Nanobody substitutions against a bacterial Ada DNA repair metal-binding domain-containing protein

The target, a bacterial Ada DNA repair metal-binding domain-containing protein: MIQHSEIERLALYSKLKNAEILFAGNQKLRIYGRLNCTSGKRMLKKNRVFFRNEAEALALQYRPCGHCMKSAYLKWKNATT

The starting nanobody, numbered sequentially along its chain: QVQLVESGGGSVQAGGSLRLSCAASGSIFSRYIMAWFRQAPGKGREGVAVIISEGMYGDAVKGRFTISQDNAKNTLYLQMNSLKPEDTAMYYCAALNYLKFLGGTSLPGAADYWGQGTQVTVSS

Folding the sequences together gives this model.
Amino acid sequence: MIQHSEIERLALYSKLKNAEILFAGNQKLRIYGRLNCTSGKRMLKKNRVFFRNEAEALALQYRPCGHCMKSAYLKWKNATT
Amino acid sequence: QVQLVESGGGSVQAGGSLRLSCAASGSIFSRYIMAWFRQAPGKGREGVAVIISEGMYGDAVKGRFTISQDNAKNTLYLQMNSLKPEDTAMYYCAALNYLKFLGGTSLPGAADYWGQGTQVTVSS
């Protein structure tokens, strides 16, 4: 997991171009989503984190975003409610 | 009632491809993590691929196999490319309990439902 506030801008750009980061998350809410999620665009930089893949986010107990990952979110919701 | 029915198994030469399908009944895809397992003769069942939103793969098949699902058709797929004799096994569709999967239970131990299996045989 990489914190947005702690990574150099050029290093982040390189990782995005090379597909070394595939997901973003909110570390306060513990929600992960796709990099292009519009709900993630309103997130404060201090709360934004990046994941290499979905397995990393799930291992850190982040839940899927209900907007950009609706199918995965429903599985989570049905299991926890 | 939950039923998982695999199809698409068969015999193929090394380097060939097969596509497995798993038809599910009920609301399985909205409630469970779908997965493929395999069992070679004399061995235990091993996890091949798991999908929540993207595929997660065992090391032996990464880069060669692709798991996908079609929620409208209630069907799970496994595209198997560059097949090797070591891939010869009975292949099973499984529905994993979400909380057991996250809780670190063994991967087979997370499965609440299993299909009957479909045989894949890869000749050299």

All structures and binding effects here are computed predictions, not measurements, and may be mistaken.

The first candidate makes S53R and M56R in the binder's CDR2. S53 hydrogen-bonds to target E54 through both backbone and side chain, while M56 grazes target A55 and L58. The pair is far inferior to the start by the score, and no reliable pose emerges. Arginine may be too long to replace the serine, though either substitution could be responsible.

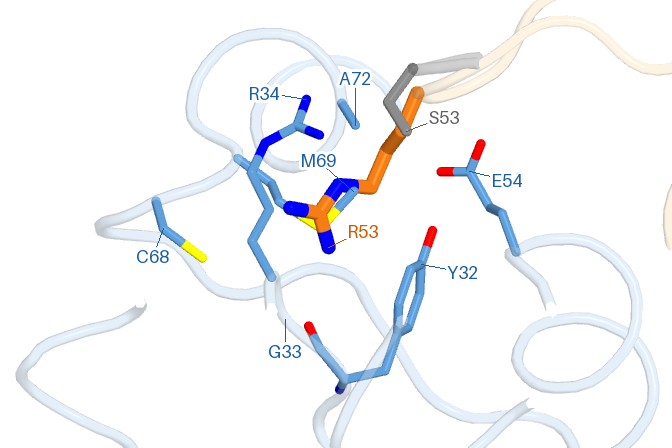
S53R laid onto the starting pose near target Y32, R34, E54 and M69, with the old side chain gray, the new one orange and target residues blue. Here and below, any dashes link polar atoms that lie close in one sampled model; some don't hold up in repeat predictions, and the text doesn't count them.

Next come R31H in CDR1 and E54T in CDR2. R31 brushes target N78, and binder E54 lies against target F23 and hydrogen-bonds to target E54 despite their like charges. The score is essentially unchanged. H31 packs against N78, while T54 still bonds to the target glutamate but leaves F23. Relief from repulsion may offset the lost packing.

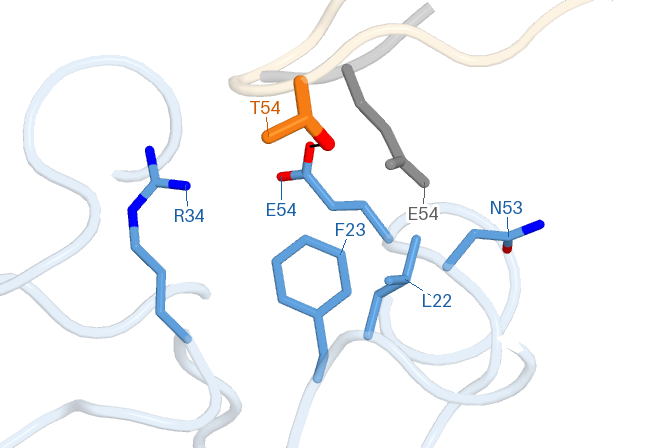
E54T beside target F23, R34 and E54.

S53V removes the hydroxyl that bonds to target E54, and L99V shortens a CDR3 residue skimming target A79 and T80. This candidate ties with the start. V53 keeps the backbone bond and nestles against target F23, E54 and M69, and V99 packs against A79 and T80. Nonpolar contact seems able to stand in for the hydroxyl.

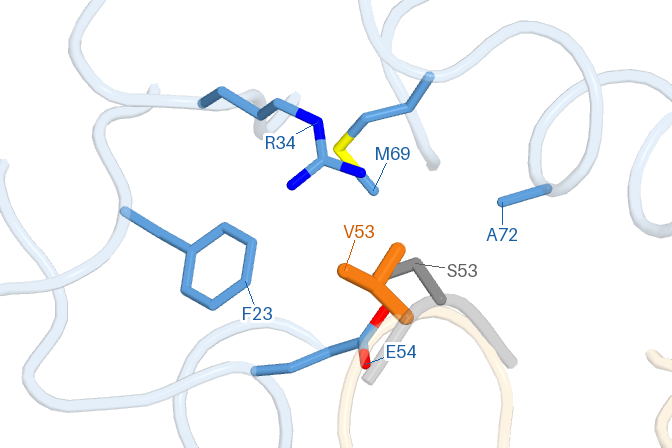
S53V among target F23, E54 and M69.

G109S and D112A alter CDR3 positions with no lasting target contact. By the score, nothing much changes. Neither new residue reaches the target, which probably explains it, although binder Q69 gains a hydrogen bond to target K75.

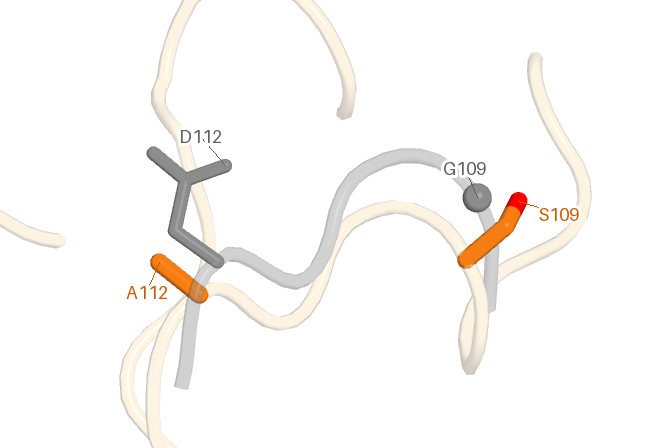
G109S and D112A, with no target residue near enough to draw.

F29L changes a CDR1 residue grazing target K75, and I52P a CDR2 residue resting on target L58 and A72. The result is level with the start, though the pose shifts. Both new residues only brush K75. Binder S53 loses its bonds to target E54, binder Y98 gains one there, and CDR1 makes more contact with target N78, so gains and losses may cancel.

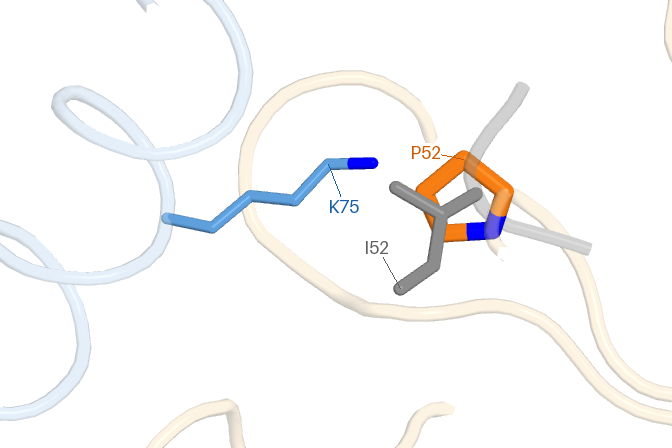
I52P near target K75, with the old binder laid onto the new pose.

E54N neutralizes the binder glutamate facing target F23 and E54, while L99I reshapes the leucine beside target A79 and T80. The candidate is neither superior nor inferior. N54 keeps F23 and a backbone bond to target E54 and adds a hydrogen bond to target R34, while I99 remains marginal. As with threonine, removing the like charge brings no evident benefit.

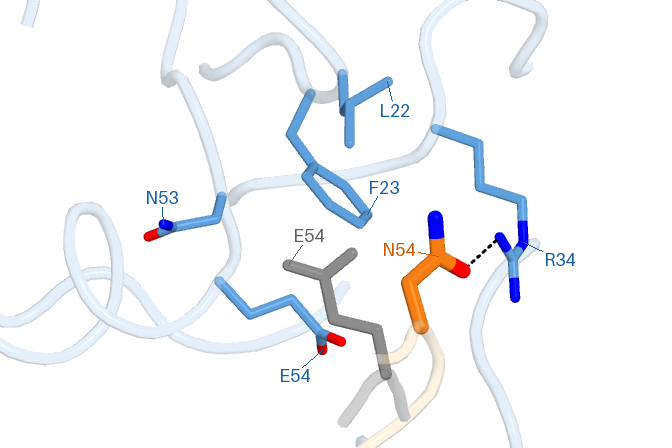
E54N beside target F23, R34 and E54.

R31G removes the side chain near target N78, and L102I changes a CDR3 leucine lying on target L58. Again the score holds steady. G31 makes no persistent contact and I102 stays on L58, suggesting that the arginine contributes little here and that position 102 tolerates another aliphatic shape.

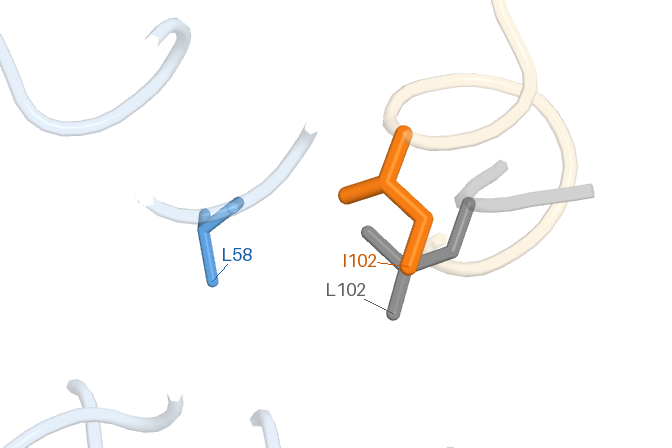
L102I against target L58.

Y98I and T105S both fall in CDR3. Y98 lies against target K75, W76 and A79, whereas T105 has no regular partner. This candidate is inferior by the score and has no dependable pose. Losing the broad aromatic ring is the likelier cause, though it is not tested alone.

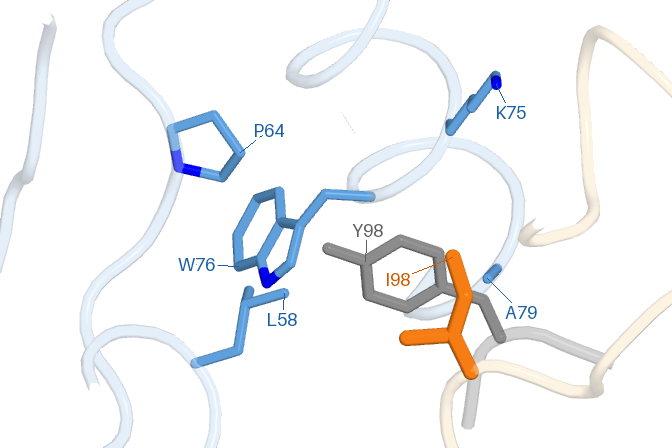
Y98I near target L58, P64, K75, W76 and A79.

F29M in CDR1 and I51P in CDR2 replace residues that only graze target K75. The score puts the pair far below the start, and the pose is uncertain. Such light contacts do not explain this. Proline, which lacks a backbone NH, may disturb the strand leading into CDR2.

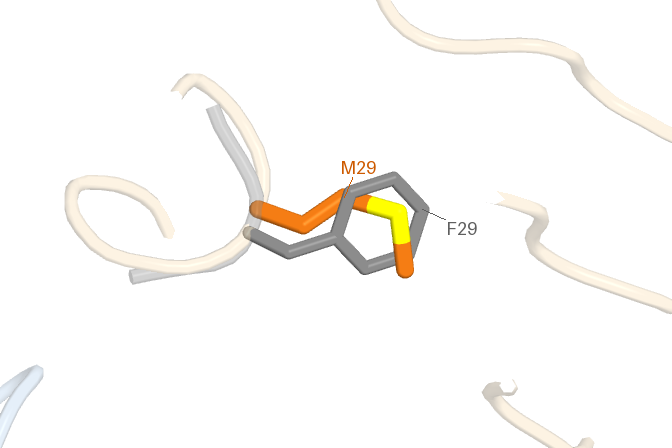
F29M laid onto the starting pose, with no target residue near enough to draw.

F29Y adds a hydroxyl to the ring near target K75, and L102V shortens the side chain on target L58. The candidate is superior by the score and becomes the best design so far, so both substitutions carry forward. Y29 makes a backbone hydrogen bond with K75, and V102 keeps L58. Binder M56 and F101 now pack against target N53 and A55, respectively, but they also do so in earlier ties. The new bond may therefore matter more, although neither substitution is isolated.

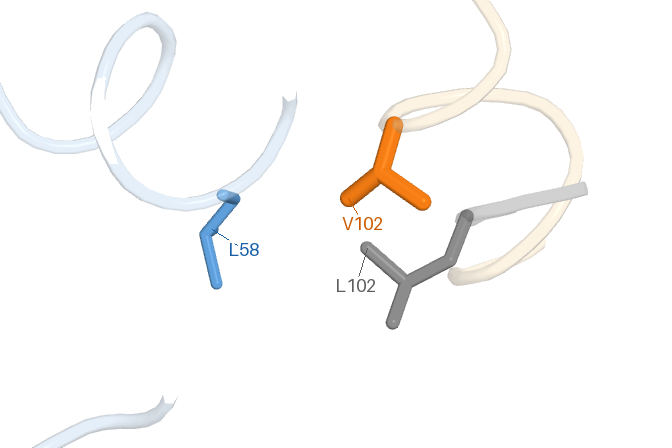
L102V against target L58.

On that background come S53I and E54Y. Both old residues hydrogen-bond to target E54, and binder E54 now forms a salt bridge with target R34. The pair is far inferior to the best design so far, with no trustworthy pose. Since valine, threonine and asparagine are tolerated at one or the other position, two larger neighbors may crowd this turn. The salt bridge is also given up.

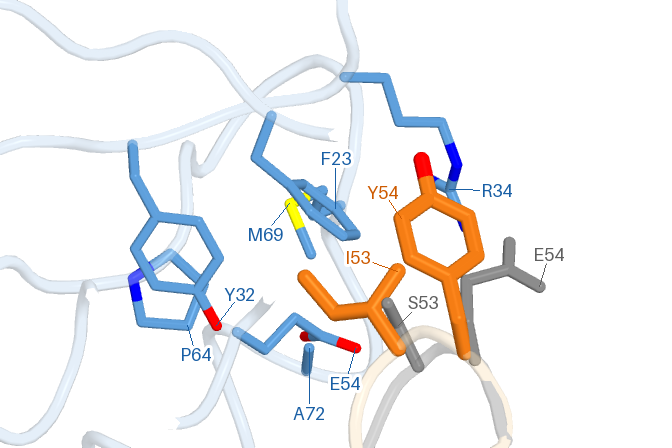
S53I and E54Y laid onto the earlier pose near target F23, R34, E54 and M69.

M56R replaces the methionine against target N53, and Y98W enlarges the ring touching target L58, W76, A79 and T80. By the score this is far superior, and both substitutions join the best design so far. R56 packs against target A55, while W98 spans target L58, P64, A72, K75 and W76. Binder R31 gains a backbone bond to target N78, though the Y29 bond and the R34 salt bridge disappear. The indole plausibly fills this largely nonpolar patch better, but R56 may share the credit. Its presence here also points to S53R as the first candidate's problem.

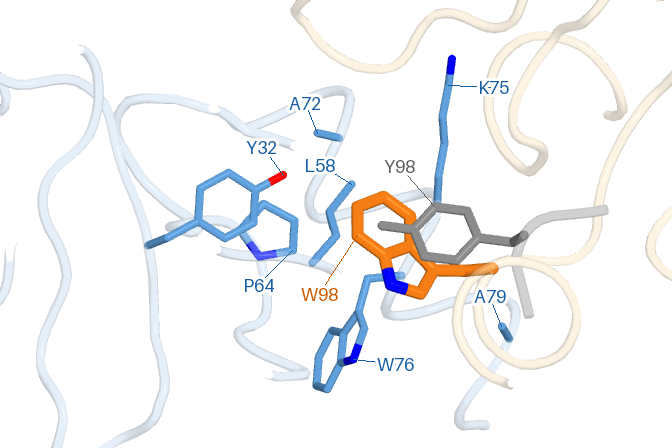
Y98W among target L58, P64, A72, K75 and W76.

R56F puts a ring in place of the arginine on target A55, and W98Y reverses the enlargement at the patch around target W76. The candidate proves far inferior to the best design so far. F56 packs against target E54 and A55, but Y98 holds only P64 and W76. That smaller footprint supports a role for tryptophan, although losing a positive charge near target E54 could also hurt.

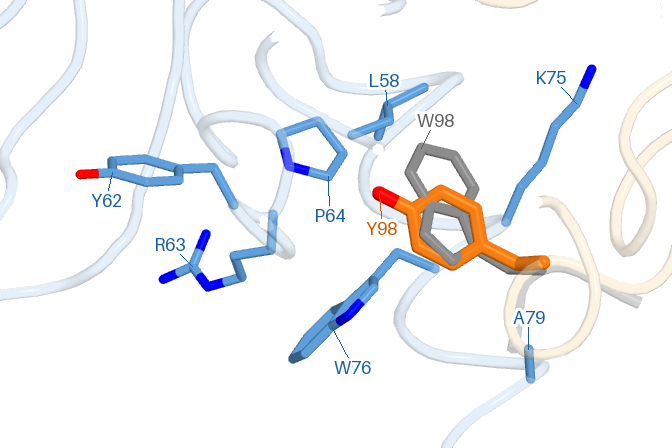
W98Y near target L58, P64, K75 and W76.

L99M and F101Y alter CDR3, where L99 now packs against target A79 and T80 and F101 skims target L58. This pair is far inferior by the score. Y101 packs against target A55 and L58, but M99 loses steady contact, and binder R31 and Y32 lose backbone bonds to target N78 and K75. New contacts elsewhere apparently fail to compensate. Branched side chains may suit position 99 better than flexible methionine.

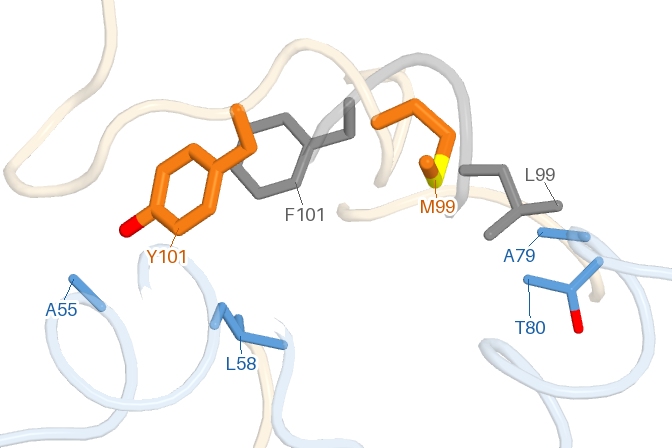
L99M and F101Y with target A55, L58, A79 and T80.

S30G in CDR1 accompanies another try of F101Y. S30 lightly touches target S71, L74 and K75, and F101 brushes target L58. The score falls far short of the best design so far, and no convincing pose forms. Glycine may loosen CDR1, but two poor results with F101Y also cast suspicion on its added hydroxyl.

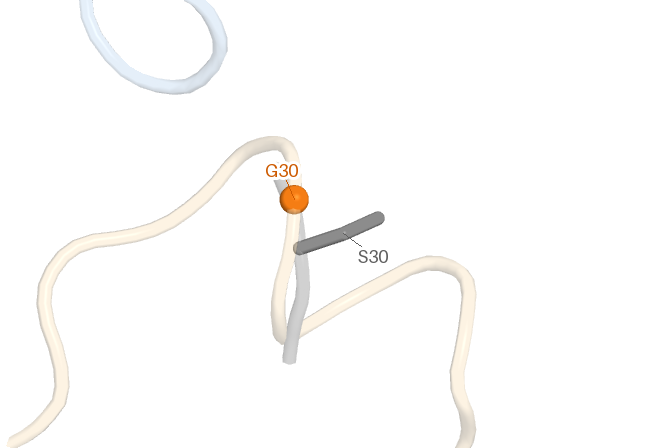
S30G laid onto the earlier pose, with no target residue near enough to draw.

Y29D replaces the CDR1 ring now just brushing target K75, and R56V shortens the residue on target A55. The outcome is far inferior, without a settled pose. The ring may support its loop, or valine may lack the reach of methionine and arginine. The two effects cannot be separated.

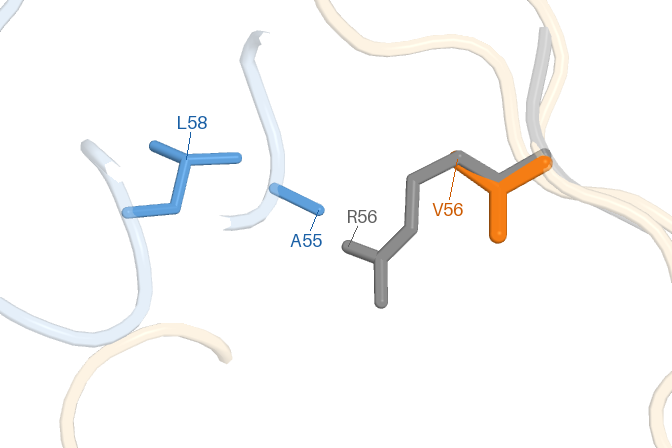
R56V laid onto the earlier pose near target A55 and L58.

The best design overall carries F29Y, M56R, Y98W and L102V. It is far superior to the start by the score, with a confidently predicted interface: QVQLVESGGGSVQAGGSLRLSCAASGSIYSRYIMAWFRQAPGKGREGVAVIISEGRYGDAVKGRFTISQDNAKNTLYLQMNSLKPEDTAMYYCAALNWLKFVGGTSLPGAADYWGQGTQVTVSS

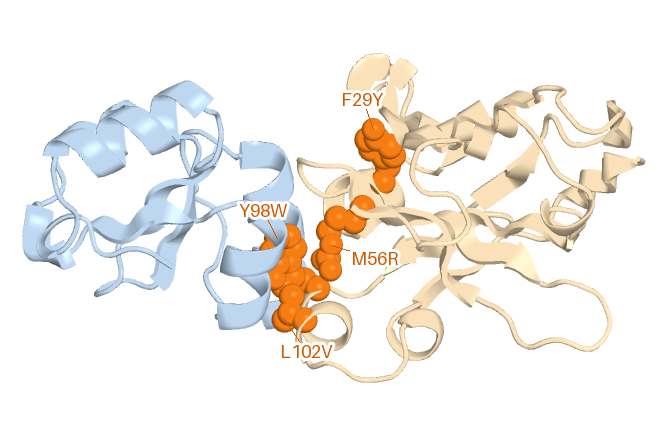
The final complex, target pale blue and binder pale orange, with side chains that differ from the start as orange spheres.

For this target, the predictions favor a large aromatic at binder position 98, preferably tryptophan, covering target L58, P64, A72, K75 and W76. Around it they favor branched aliphatics, with I52 and V102 on target L58 and L99 on target A79 and T80. Binder positions 53 and 54 hydrogen-bond to target E54 and appear to suit modest side chains, without needing a negative charge. Arginine at 56 against target A55 and tyrosine at 29 are favored in combination with their partner substitutions, while binder R31 and Y32 make backbone bonds to target N78 and K75.

The predictions disfavor bulk at binder positions 53 and 54, a smaller residue at 98, proline at 51 and tyrosine at 101. They also give reason for caution with G30, M99, D29, and valine or phenylalanine at 56. Every substitution is tried in a pair, so these preferences remain inferences.